A minibinder against a GNAT family acetyltransferase

The starting design is a 64-residue minibinder with three helices and a long tail. It lays its second helix against an acetyltransferase (GNAT) family protein from Roseimaritima ulvae, with further contacts from the other helices and the tail. All structures and binding effects described here are computed, not measured.

Target sequence: MNCQFFAMEVSQPTFAVASHSPYRWEYWQPGLRSVVPPGCSWLPFAAWSLMHVTRRFRNRQYAVMLAYDGSRPIHRTCVFPGYFRFPFMEPRDLQIGDVWTDPDYRGQGIAGMGLARALTQLASTGPRRVWYLTESTNTASIRLAERIGFTSVGQGSRTKKFHCRALGAYVINELSTNLPQTRMDSYEKAA

Starting binder sequence: MSSEDKLEAFLSKVIKRRGDSDAQQILEAVAVLLVFFGPDELRRRVASLLDKNGFDGSSFSNRV

Here is the predicted structure of the unmutated complex.
């Protein structure tokens, strides 16, 4: 599967965040009394919480930006530190991923708001590079990344581990030709 | 039925629903847990199952 690799240098909150929303927004992190965000699937989020508490994530910034309609979770934007799957990420880097909007709530700009809110929150912990990966065929996700301010770094795919791409790491196979030279040197090191 | 057989049966059911967002989350989470914590034989069996069914873990299936 071919993926687009986007990145952005985030130094301070510059993202437009609507002040009026009919939904309750929460920037959730695992804690001693909270392993799974309310209303979310237990198994995947318990696994991510285990990764966090056992320090398998490269930094402590794992978080989930959630939107609720009443008690119903209708959107998530996950903030992931690096781990074995993303060797191109530096120790302080973060990734926006596992973005999901409830099908009944799509078409309202909720994902854009979720990304903007997540970027605003993670910016409070200091400057860093933020990555966004999506399938090359996912036109809606690509347009969202571009609208938010991500720049294409290149294309790549998972390699195999244990004879299986699902267990492998991402590698950038081809760098974008439009990158500024100063950023090209940094991304070539990551590739 | 062994624990490995039970996991494979569970994953086989989830793979049939891999178009669903929750199924993709589950498959990705299990894959990550296997790499970090799984015994070698379990990794090999699950890797074979995922490969046989064409699941390549194509990204965090963003559904914006």
């Amino acid at each position: 599967m071919n993926c687009q690799f986007f990145a952005m240098e985030v130094s301070q909150p510059t993202f437009a965040v609507a002040s009026h929303s009919p939904y309750r927004w929460e920037y959730w992190q695992p804690g001693l009394r909270s392993v799974v965000p309310p209303g979310c699937s237990w198994l995947p989020f318990a696994a991510w919480s285990l990764m966090h508490v056992t320090r398998r994530f490269r930094n402590r910034q794992y978080a989930v930006m959630l939107a609720y309609d009443g008690s119903r979770p209708i959107h998530r934007t996950c903030v992931f530190p690096g781990y074995f799957r993303f060797p191109f990420m530096e120790p302080r880097d973060l990734q926006i991923g596992d973005v999901w909007t409830d099908p009944d709530y799509r078409g309202q700009g909720i994902a854009g708001m979720g990304l903007a809110r997540a970027l605003t929150q993670l910016a409070s912990t200091g400057p860093r590079r933020v990555w966004y990966l999506t399938e090359s065929t996912n036109t809606a996700s690509i347009r969202l990344a571009e609208r938010i301010g991500f720049t294409s770094v290149g294309q790549g795919s998972r390699t195999k581990k244990f004879h299986c791409r699902a267990l492998g790491a991402y590698v950038i196979n081809e760098l974008s030709t439009n990158l500024p030279q100063t950023r090209m040197d940094s991304y070539e090191k990551a590739a | 039925m062994s624990s490995e057989d039970k996991l494979e049966a569970f994953l086989s059911k989830v793979i049939k629903r891999r178009g669903d967002s929750d199924a993709q989350q589950i498959l990705e989470a299990v894959a990550v847990l296997l790499v970090f914590f799984g015994p070698d034989e379990l990794r090999r069996r699950v890797a074979s199952l995922l490969d046989k069914n064409g699941f390549d873990g194509s990204s965090f299936s963003n559904r914006v």

The binder's second helix meets a largely nonpolar stretch of the target, including P44, W48, M51, Y83 and F84, with charged R76, R85 and D98 close by. The third helix rests against target F162 and C164, and the tail hydrogen-bonds to the target backbone around V99. Each variant is compared with the parent, the best design up to that point.

N62->R and R63->D, in the tail, leave predicted binding about steady. The asparagine's hydrogen-bond network is lost except for its link to the target L133 backbone. A new salt bridge from D63 to target R106 and a backbone bond from binder S61 to target V99 may compensate. The parent is kept.

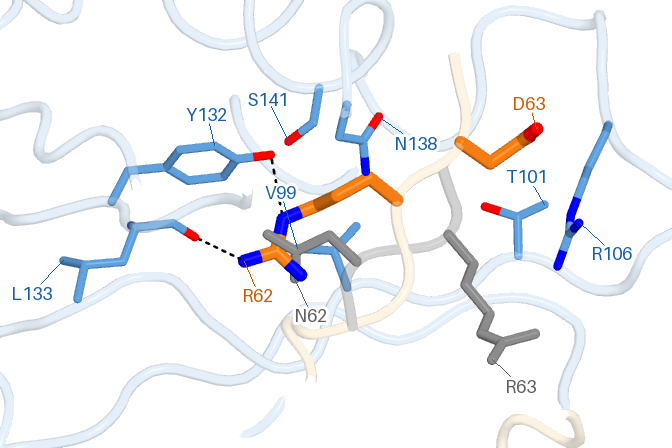
N62->R and R63->D near target V99, R106 and L133, with old side chains gray, new ones orange and target residues blue. In every panel, a dashed line is a polar contact in that particular model; the discussion ignores those that don't recur across predictions.

G57->W, earlier in the tail, seems to diminish predicted affinity. The glycine backbone hydrogen-bonds to target R158, whereas tryptophan only grazes that residue. Glycine may allow a backbone shape that larger residues resist, and it stays.

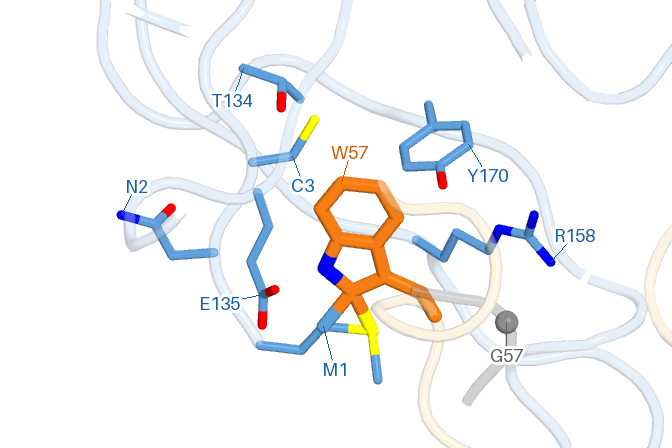
G57->W with target M1, E135, R158 and Y170.

Modelling places V32->H, in the second helix, far below the parent. Valine fits among target W48, M51, Y83 and F84. Histidine gains hydrogen bonds to target Y83 and R85 but leaves M51 and F84, and the tail loses bonds to target Y132 and T101. The ring may be too bulky to let the binder seat as before.

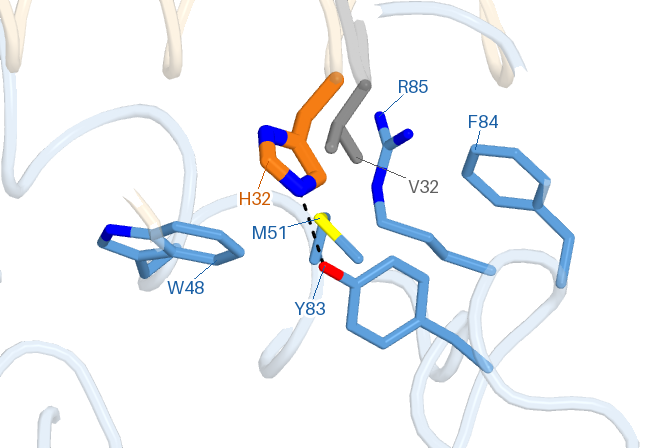
V32->H among target W48, M51, Y83, F84 and R85.

Carrying R43->V in the third helix and G57->Q in the tail, the binder is expected to attach less firmly. Valine keeps the contact with target F162, but glutamine loses the backbone bond to target R158. Neither substitution is isolated, although the same loss with tryptophan casts suspicion on position 57.

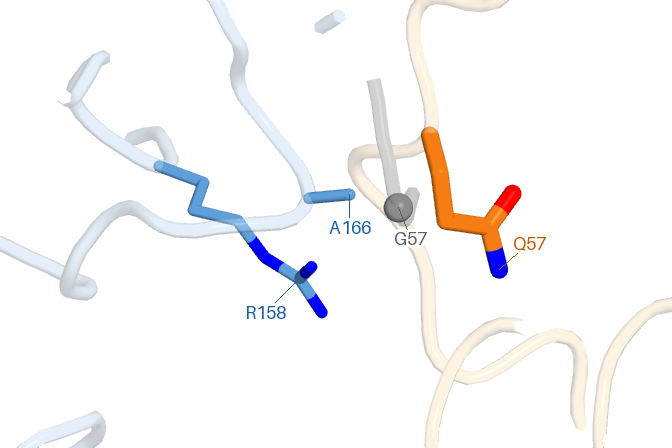
G57->Q beside target R158 and A166.

With V32->D, binding is predicted to improve. Aspartate gives up valine's contact with target F84 but stays against M51 and Y83, hydrogen-bonds to W48 and Y83, and forms a salt bridge with R85. This seemingly nonpolar site thus offers hydrogen-bond donors and a positive charge, which probably suit a compact carboxylate. The variant becomes the parent.

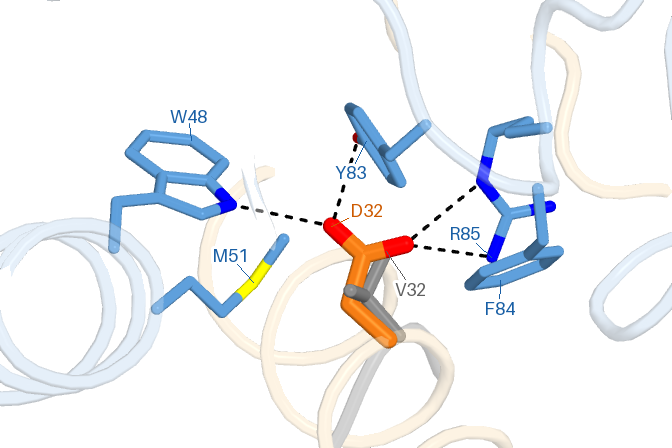
V32->D among target W48, M51, Y83, F84 and R85.

Q25->R and D32->A, both in the second helix, appear to lower computed affinity. Arginine turns glutamine's hydrogen bond with target D98 into a salt bridge, but approaches the like charge of target R76. Alanine touches target W48 and F84 and makes none of aspartate's polar bonds. Either change could account for the decline.

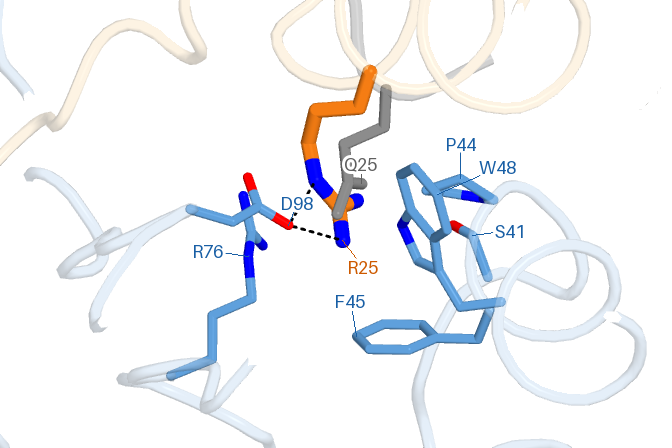
Q25->R near target P44, R76 and D98.

Q25->K with V35->R, on the same helix, ranks far below the parent in the predictions. Lysine pairs with target D98 but abandons glutamine's contacts with P44, W48 and R76. Arginine retains valine's neighbours, target F84 and L167, and bonds to the L167 backbone, yet also lies against positively charged K161. The new polar bonds apparently fail to repay the altered fit.

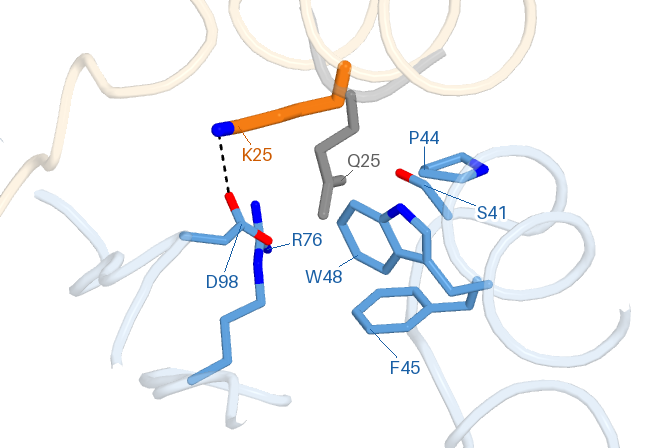
Q25->K near target P44, W48, R76 and D98.

Carrying F36->V, near the end of the second helix, the binder is expected to hold about as firmly. Valine loses the ring's contacts with target M51 and Y83, but keeps R56 and F84, and its backbone hydrogen-bonds to R56. The ring appears dispensable, although the parent is retained.

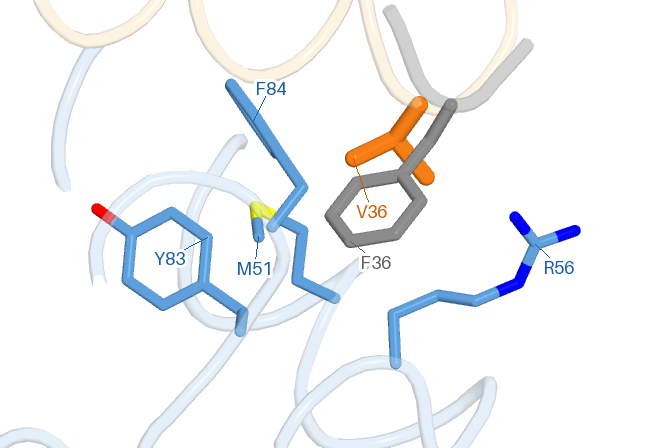
F36->V beside target M51, R56, Y83 and F84.

With S21->I in the second helix and A47->F in the third, binding is predicted to be severely compromised. Isoleucine forfeits serine's hydrogen bond to target R76. Phenylalanine reaches beyond alanine's partner, target C164, to A166 and L167, while binder V35 and R43 lose contacts with that region. Crowding is plausible, though the two effects cannot be separated.

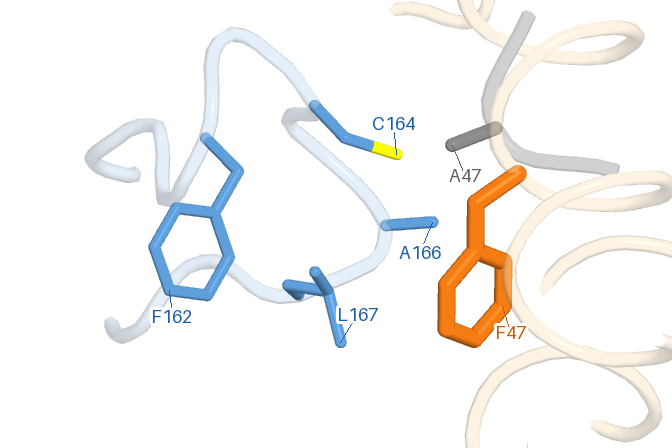
A47->F against target F162, C164, A166 and L167.

For D56->E and S59->A, in the tail, the computed verdict is improved binding. Where aspartate only brushes the target, the longer glutamate hydrogen-bonds to the M1 backbone and lies against R165. Position 59, previously without a steady partner, now touches target Y170 and bonds to it through the backbone. Binder F60 also gains target F86 and G97, suggesting a better-seated tail. Both substitutions pass into the parent, with their separate shares unknown.

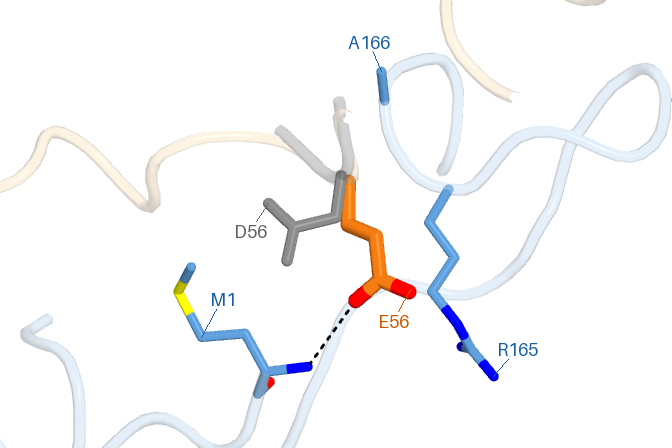
D56->E near target M1, R165 and A166.

F37->L, in the second helix, seems to cut modelled affinity sharply. Phenylalanine rests against target R56, whereas leucine merely skims L50. The tail also rearranges, gaining some contacts but losing hydrogen bonds to target M1, Y132 and E135. A flat ring against arginine may help position the whole binder.

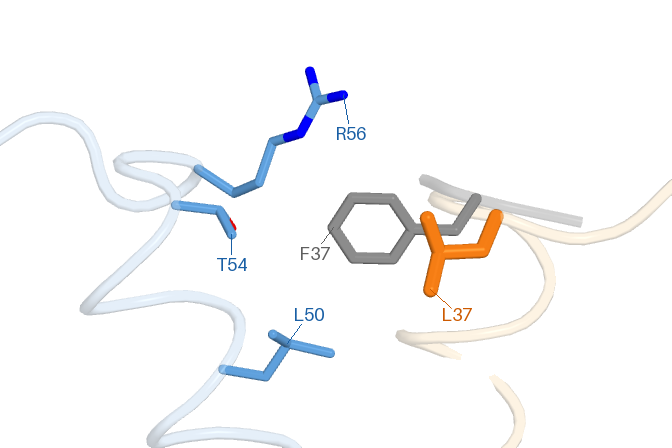
F37->L beside target L50, T54 and R56.

The predictions put D32->Y with R44->Q far below the parent. Tyrosine fills the site and still hydrogen-bonds to target Y83, but loses the W48 hydrogen bond and the R85 salt bridge. In the third helix, glutamine gives up arginine's contact with target F162. Bulk seems a poor replacement for charge at position 32, though both substitutions may contribute.

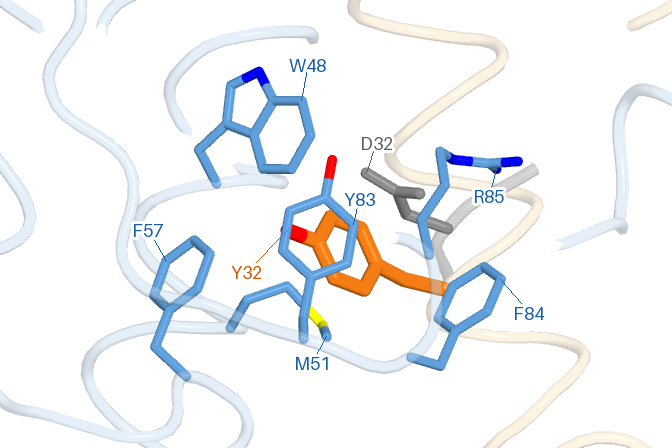
D32->Y among target W48, M51, Y83, F84 and R85.

Carrying E4->A, in the first helix, the binder is expected to attach with about equal firmness. Neither residue makes steady contact with the target, and the parent stands.

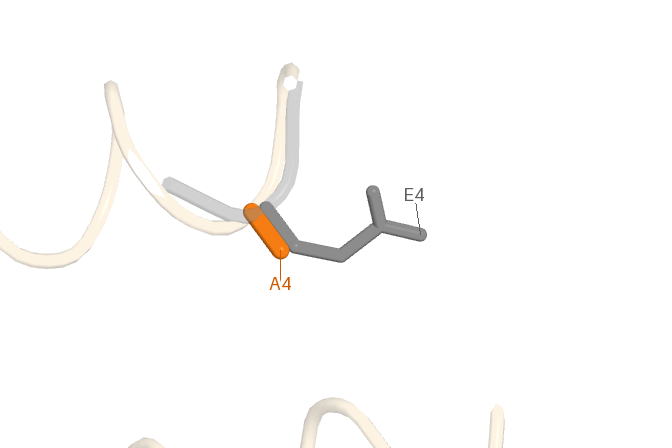
E4->A, with no target residue close enough to draw.

With F55->Y, at the start of the tail, predicted binding is essentially untouched. Both rings lie against target A166, so the added hydroxyl appears tolerated without benefit. Phenylalanine is retained.

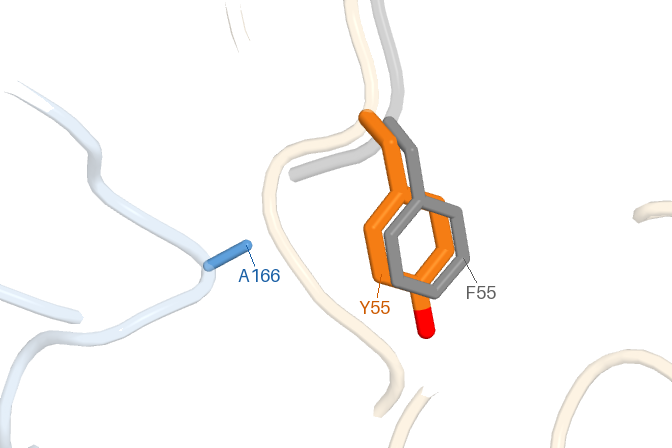
F55->Y beside target A166.

For A31->S in the second helix and D40->E in the third, computed binding holds about steady. Serine, like alanine, only grazes target R85, A166 and L167, while glutamate loses a faint contact with F162. These modest changes involve marginal contacts, and neither is carried forward.

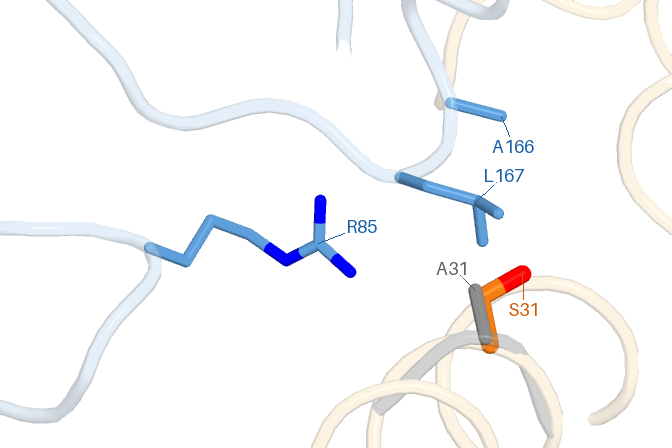
A31->S near target R85, A166 and L167.

D32->N with D40->L appears to weaken predicted affinity greatly. Asparagine is close to aspartate in size and hydrogen-bonds to target Y83 and R85, but lacks the salt bridge and the bond to W48. Leucine settles against target F162, while binder R43 comes near the like charge of target K161. The result fits a preference for negative charge at position 32, without excluding harm from the leucine.

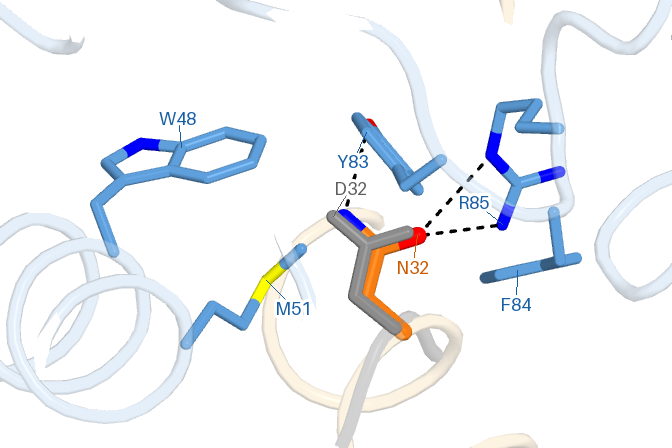
D32->N among target W48, M51, Y83, F84 and R85.

Modelling places A29->F in the second helix, with S58->D in the tail, far below the parent. Alanine nestles against target P44 and W48, whereas phenylalanine moves to A46 and A47, probably for lack of room. Aspartate touches target M1 but brings a negative charge near E135, which serine only brushes. Crowding and repulsion may both contribute.

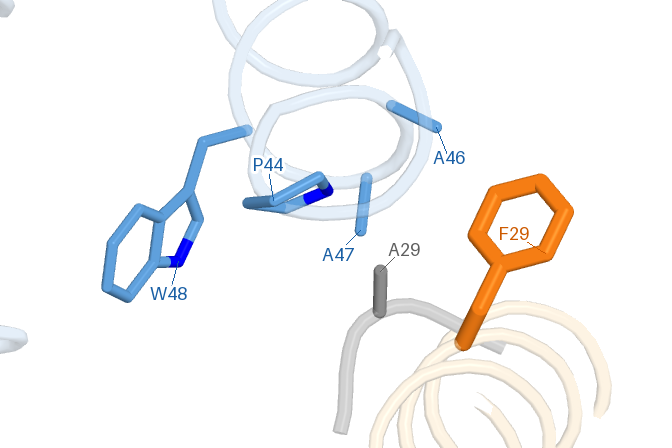
A29->F near target P44, A46, A47 and W48.

The best design overall carries V32->D, D56->E and S59->A. It is predicted to bind better than the starting design, and its interface is modelled with confidence.

Final binder sequence: MSSEDKLEAFLSKVIKRRGDSDAQQILEAVADLLVFFGPDELRRRVASLLDKNGFEGSAFSNRV

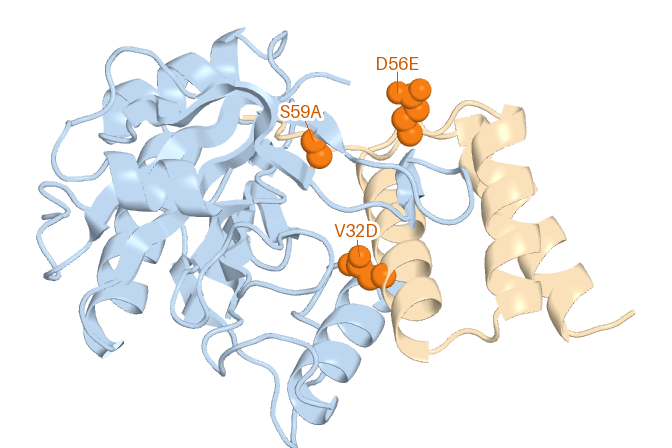
The whole final complex, with the target pale blue, the binder pale orange and the side chains from V32->D, D56->E and S59->A as orange spheres.

Against this target, the predictions favor a second helix with a compact, negatively charged side chain at position 32, where aspartate engages target W48, Y83 and R85. They favor keeping phenylalanine at binder position 37, whereas position 36 accepts a smaller nonpolar residue. Paired substitutions suggest, less firmly, keeping glutamine at 25, valine at 35 and alanine at 29 and 47.

In the binder's tail, the predictions favor E56 together with A59, and glycine at 57, while residues 62 to 64 supply hydrogen bonds to the target backbone. They argue against a ring or a neutral amide at position 32, bulk at the close-fitting alanines, and charges placed beside like charges on target R76, E135 or K161, though most of these warnings rest on paired substitutions. A new hydrogen bond or salt bridge is no assurance of better predicted binding when the surrounding fit is lost.